Side-chain swaps in a minibinder against a USP8_dimer domain-containing protein

The target was a USP8_dimer domain-containing protein from Panagrellus redivivus, possibly a single domain of it. The site was largely helical, with hydrophobic patches bordered by charged residues.

Target sequence: MPLIKVCQSLDSLYNIAMAYLTEKDIEKAFGYFLRFVDAVVEQLPKHPNYSSITPEYNDKLCRRTIHAISTAEKLKTEIFKSYCS

Starting binder, 93 residues: MFEELRRRLKAMDGVVIKGNVIALTLPNGFTLIWDNVSPGIHVEDSPFESEEEALRAALEYVEAEIEEAEDKNGPAVRLLREKAEFYRELLAQ

In silico complex, binder last:
């Protein structure tokens, strides 16, 4: 799959996660944020054209990944509360 | 770089990611599963102590639904068979 299509998929995944977060569907948001983080940190670096990512897009991915993993940690706590109280 | 974030992801307690399946084990032993084929399976009252146990429970649930179906060749059952096959592949790894 071309790198540009991979990046489009990452953008879509993050936007879907944000939409569920806004709707307060914490379980779906958690799943989509984790899929985004895994795709960025585990899958994307294995792409043959990974080095072609612009510094600007890399900065955007870094900011979104920090937000996604931090939010997923908070959502995990909320999920725990919903099942353990 | 993403290396520190990768370590942070792997250090997230109770989380396992295999392909497109995510499992979260709760402190009380329950396990939640998200898969790629449909909305994730929510097993609210069925505690699981491992990802393997959660996948086996998900597979057993899907197999029971197939067995109870009146139309064994309908689109709903076909989707269930695809889920069952996916879970079996994950368990075989």

All structures and outcomes were computed, each effect coming from a comparison of predicted interfaces rather than from measurement. Every round applied its swaps to the current lead, initially the starting binder.

Round 1. P27K + W34F. Binder P27 rested against target F80 and C84, while W34 lay against target E27, F30 and G31 and hydrogen-bonded to the E27 backbone. Relative to the current lead, the pair was predicted to disfavor complex formation. K27 kept only target F80, and F34 lost the hydrogen bond and target G31. Phenylalanine lacks the indole NH donor, a plausible cost, although either swap could have been responsible.

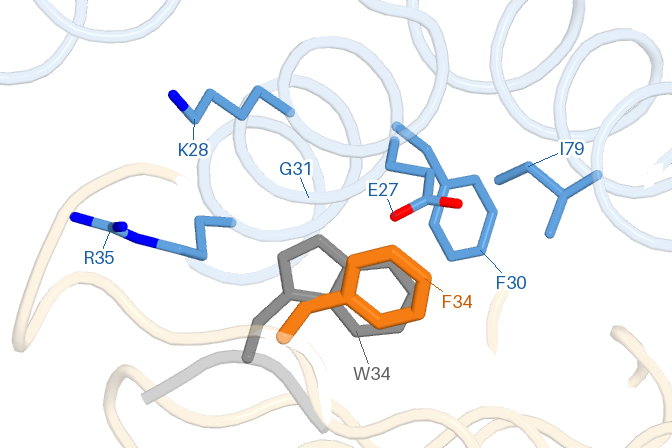
W34F near target E27, F30 and G31, with the old side chain gray, the new one orange and target residues blue. Each close-up shows one of several predicted models, with close polar atoms joined by dashes; the text counts only contacts that most of the models share.

Round 2. L9V + N20E + D35Y + E44M. Binder L9 contacted target V37 and D38, N20 grazed target R35, D35 formed a backbone hydrogen bond with R35, and E44 had no stable partner. The predicted effect on binding was about neutral, and the lead was kept. V9 contacted target V37 and I69. Y35 lost its bond to target R35, but binder E20 and G19 gained backbone bonds to it, so gains may have offset losses.

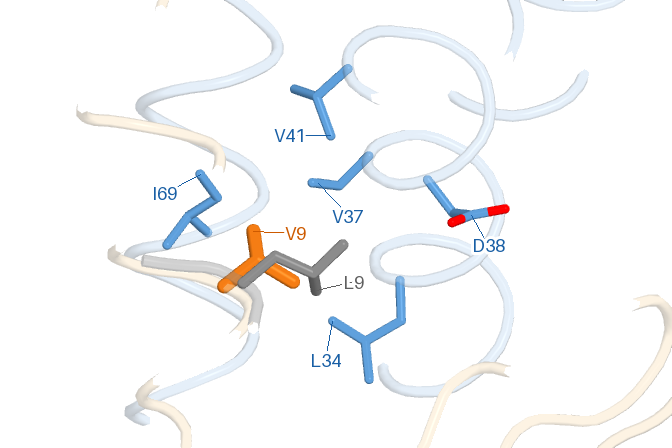
L9V among target L34, V37, D38, V41 and I69.

Round 3. R6M + V15Q. Binder R6 lay along target V41 and E42, forming a salt bridge with the latter, and V15 touched target L34. Against the current lead, this variant lost heavily on predicted affinity. The model could not place it reliably. Removing a salt bridge and putting a polar amide beside a leucine could both have contributed.

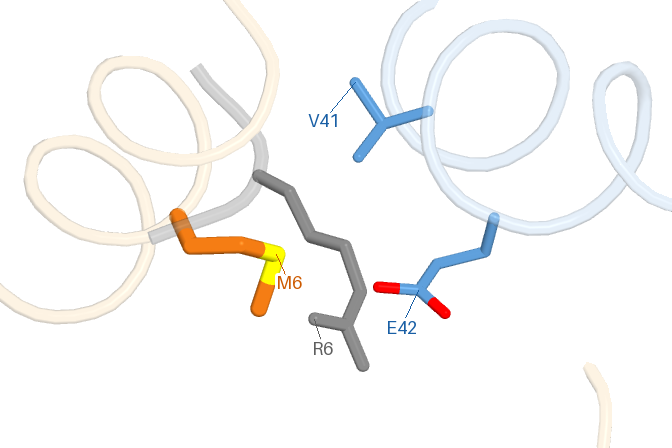
R6M beside target V41 and E42.

Round 4. R8Y + I17R + N20D + N36E. Binder R8 contacted target I69, hydrogen-bonded to S70 and paired with E73. Binder I17 touched target D38, while N20 and N36 brushed target R35. The swaps were predicted to strongly disfavor complex formation. No trustworthy binding geometry emerged. Tyrosine cannot reproduce arginine's charge pairing, but its share of the loss was unknown.

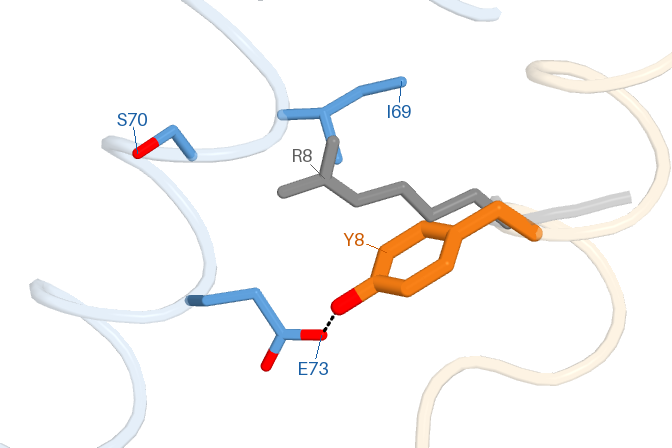
R8Y beside target I69, S70 and E73.

Round 5. K10E + K18E + I41L + K83E. Binder K10 formed a salt bridge with target E42, and the other three had no persistent target contact. The computed effect was favorable for binding, and this variant became the lead. The binder shifted, with E83 hydrogen-bonding to target S12, D45 pairing with target K46, and L41 just reaching target Q43. The new arrangement apparently outweighed placing binder E10 near the like-charged target E42, though no single swap could be credited.

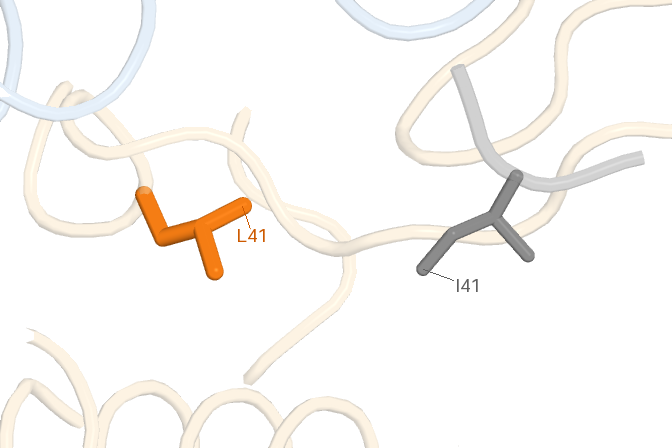
I41L, with the old binder laid onto the new pose and no target residue close enough to draw.

Round 6. V21Y + N36Y + D45Q + Y87H. Binder N36 made a backbone hydrogen bond with target R35, and D45 a salt bridge with target K46. Binder V21 and Y87 lightly touched target R35 and S9, respectively. The variant lost to the current lead on predicted affinity. Y36 met target Y32 instead of bonding to R35, Y21 remained marginal, and Q45 and H87 had no stable partners. The aromatic contact probably did not repay the lost polar ones.

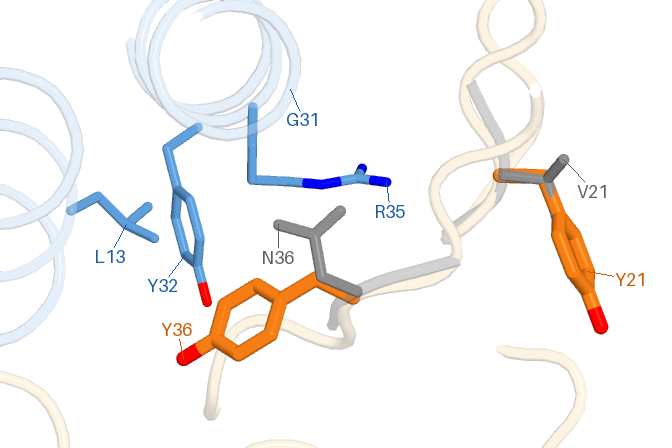
N36Y and V21Y near target L13, G31, Y32 and R35.

Round 7. E65D + L79T. Binder E65 hydrogen-bonded to target Y20 and Y32 and paired with K28, while L79 lay against target N15 and I16. In the model, these swaps strongly disfavored complex formation. Neither new residue held a target contact. Aspartate preserves the charge but is one methylene shorter, and threonine is smaller and more polar than leucine, so both may have fallen short of their partners.

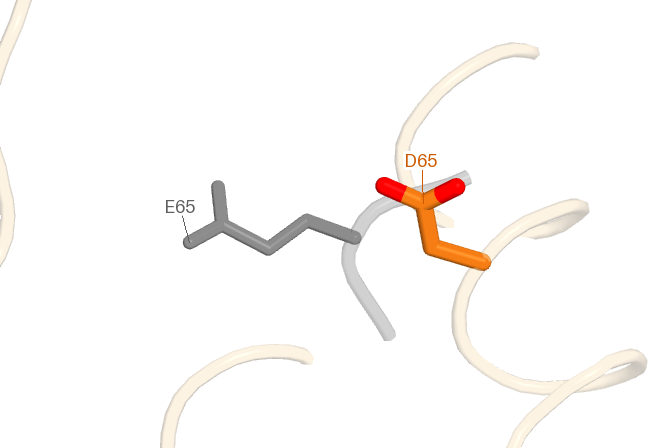
E65D, with the old binder laid onto the new pose and no target residue near enough to show.

Round 8. V43D + G74S. Binder V43 had no lasting target contact, and G74 skimmed target E23. The predicted effect was favorable for binding, and both swaps were carried forward. D43 formed a salt bridge with target K46, whereas S74 remained peripheral. Binder N36 gained a hydrogen bond to target D38, and V37 replaced G19, N20 and N36 as a backbone partner of target R35. The new charge pair was a likely, though unisolated, contributor.

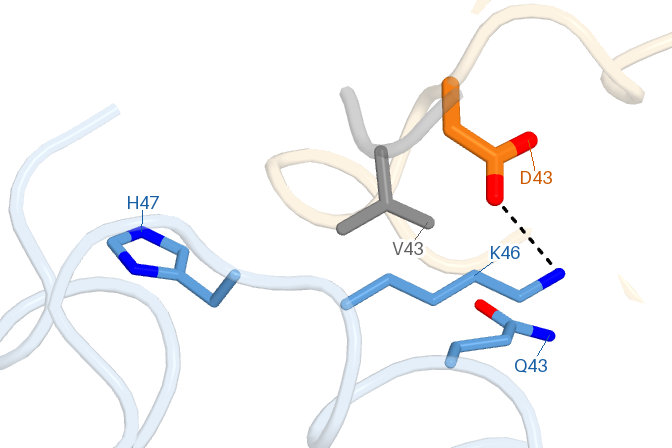
V43D near target Q43, K46 and H47.

Round 9. S74K + L80W. Binder S74 sat at the edge of target E23, and L80 contacted target I16. Against the current lead, the variant lost by a wide margin on predicted affinity. K74 nevertheless paired with target D25, and W80 reached target Y20 and Y32 as well as I16. Elsewhere, binder N36 lost its bond to target D38 and L41 lost target L44. The local gains may have unsettled the wider fit, but the contacts did not clearly explain so large a drop.

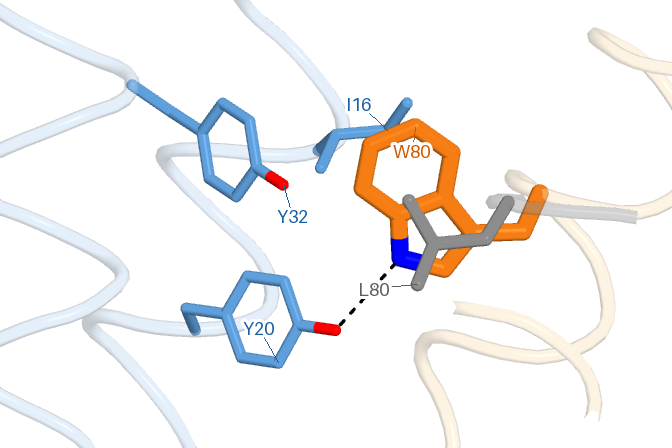
L80W beside target I16, Y20 and Y32.

Round 10. R8K + E51I. Binder R8 engaged target I69, S70 and E73, while E51 touched target M1 and hydrogen-bonded to its backbone. The pair was predicted to markedly disfavor complex formation. The binder moved, K8 retained only target I69, and I51 lost its contact. As with tyrosine, position 8 may have missed arginine's long reach and branched donor group, although the swap at 51 could also account for the result.

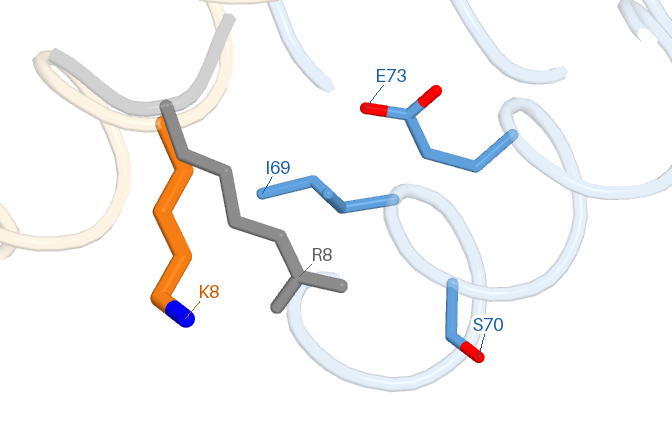
R8K beside target I69, S70 and E73.

Round 11. L5S + L26Y + D35P + L80F. Binder L5 contacted target T65 and I66, L26 target F80 and Y83, and L80 target I16. Binder D35 paired with target R35. The computed effect was highly unfavorable for binding. S5 only grazed the target, and P35 exchanged the salt bridge for a backbone hydrogen bond. Binder Y26 added target I79, and binder F80 added target Y20 and Y32. Lost hydrophobic burial at position 5 or poorly accommodated rings might have been the cause.

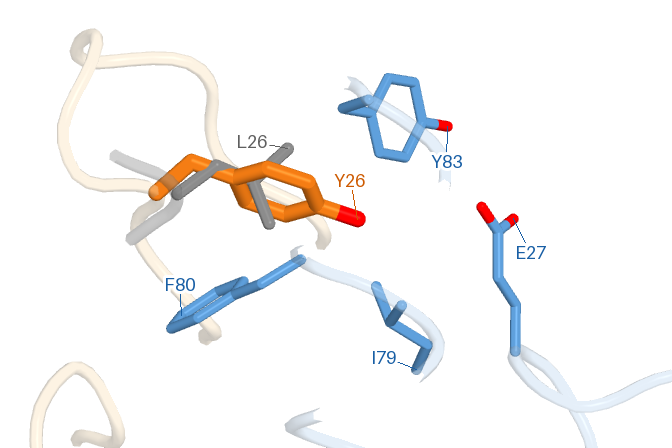
L26Y near target E27, I79, F80 and Y83.

Round 12. L26P + P27L. Binder L26 lay against target F80 and Y83, and P27 against target F80. The variant lost heavily to the current lead on predicted affinity. Both positions disengaged, and binder D13 lost its backbone bond to target K76. Moving proline into the strand removed a backbone NH and may have distorted the segment covering these aromatic residues.

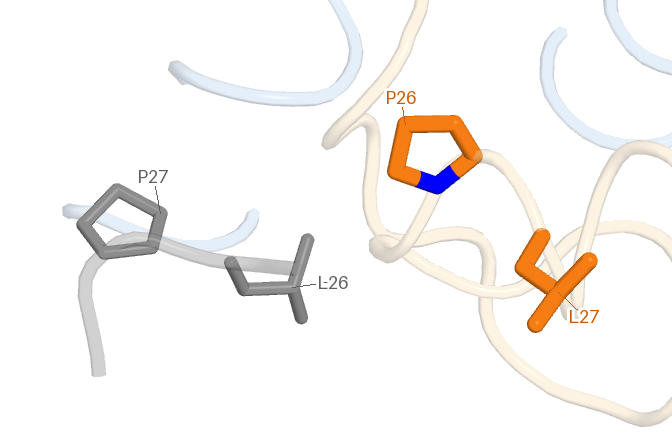
L26P + P27L, with the old binder laid onto the new pose and no target residue within drawing range.

Round 13. F2S + D35P. Binder F2 contacted target V40, V41, L61 and C62, and D35 formed a salt bridge with target R35. Relative to the current lead, the pair was predicted to favor complex formation, and it became the new lead. S2 only brushed target V41 and P45, and P35 scarcely met target R35. The reduced contacts did not explain the gain, but suggested that neither original side chain was essential.

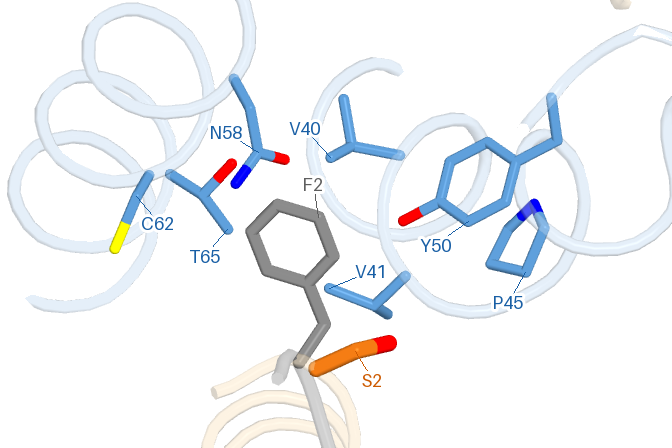
F2S near target V40, V41, P45, C62 and T65.

Round 14. W34F + E51R. Binder W34 lay against target E27, F30 and G31, and E51 against target M1, hydrogen-bonding to the backbones of E27 and M1, respectively. The predicted effect was strongly unfavorable for binding. F34 kept its neighbors but not its hydrogen bond, and R51 made only glancing contact with target M1. Both positions had featured in earlier losses, consistent with a role for these bonds, although neither was tested alone.

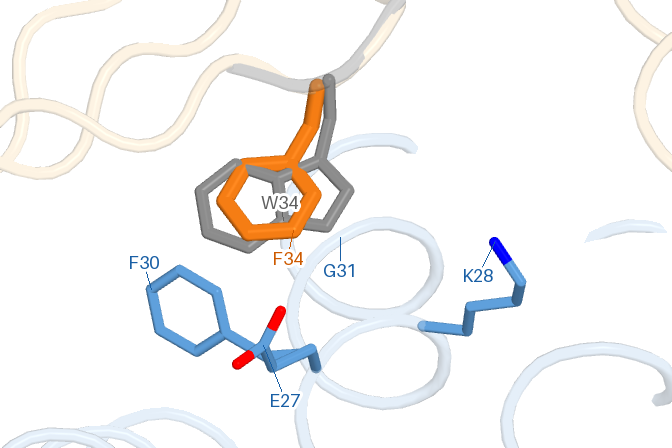
W34F beside target E27, K28, F30 and G31.

Round 15. L41Q + L80P. Binder L41 by now nestled among target V6, A39, Q43 and L44, while L80 contacted target I16. Against the current lead, the variant lost substantially on predicted affinity. Q41 merely grazed target Q43, whereas P80 still touched target I16. A polar amide probably suited the mostly hydrophobic pocket poorly. Proline may also have strained the binder's third helix, where neither larger nor smaller replacements for L80 had fared well.

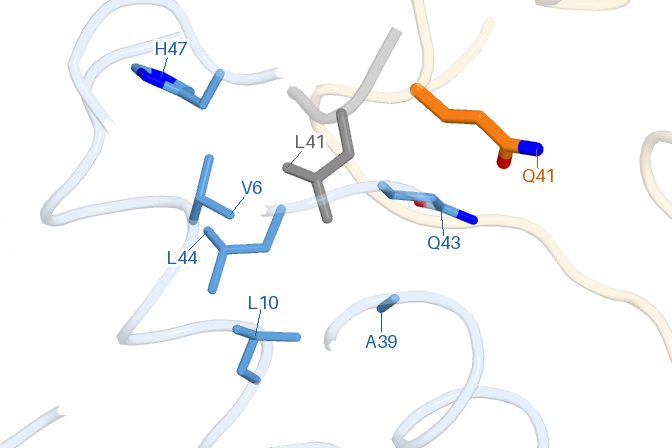
L41Q among target V6, L10, A39, Q43, L44 and H47.

Round 16. N36E + E51I. Binder N36 hydrogen-bonded to target D38, and E51 to the backbone of target M1. The pair was predicted to strongly disfavor complex formation. Both contacts vanished, the binder shifted, and its D43 lost the salt bridge with target K46. Like tyrosine, glutamate may have been a poor substitute for a short, neutral amide at 36. Isoleucine, like arginine, lacked the acceptor group of binder E51.

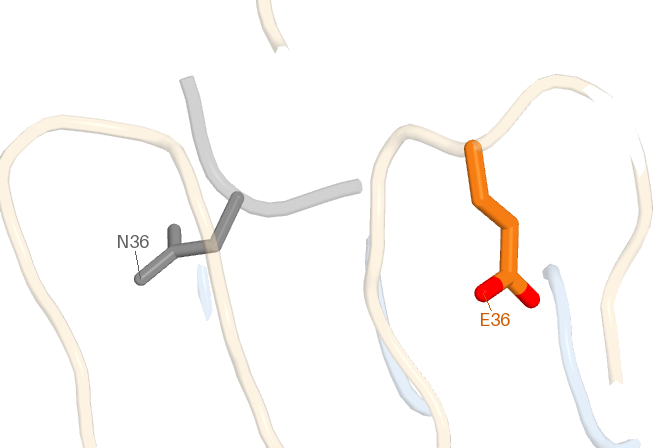
N36E, with the old binder laid onto the new pose and no target residue close enough to include.

The best design was the lead from round 13, carrying F2S + K10E + K18E + D35P + I41L + V43D + G74S + K83E. Its predicted binding was far better than that of the starting binder, and its interface was modelled with confidence.

Final binder: MSEELRRRLEAMDGVVIEGNVIALTLPNGFTLIWPNVSPGLHDEDSPFESEEEALRAALEYVEAEIEEAEDKNSPAVRLLREEAEFYRELLAQ

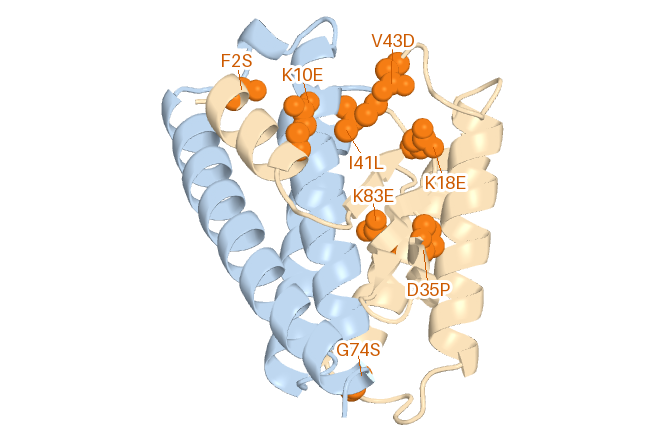
The final complex, with the target pale blue, the binder pale orange and side chains differing from the start as orange spheres.

Because swaps always came in groups, the preferences at individual positions remained inferences. The predictions favored hydrophobic binder residues over the target's nonpolar patches: L5 at T65 and I66, V15 at L34, L26 and P27 at F80, L41 at V6, A39 and L44, and L79 and L80 at I16. Binder W34 supplied both a ring for target F30 and a donor for the E27 backbone.

Around these, the predictions favored arginines at binder positions 6 and 8, facing target E42 and E73, and asparagine at 36, facing target D38. Acidic binder residues suited other parts of the site: D43 at target K46, E51 at the M1 backbone, E65 at Y20, K28 and Y32, and E83 at S12. Binder positions 2 and 35 tolerated reduced contact. The models argued against shortening or removing the favored polar groups, making the hydrophobic anchors polar, placing proline at 26 or 80, and enlarging L80 to an aromatic residue, even when that added contacts.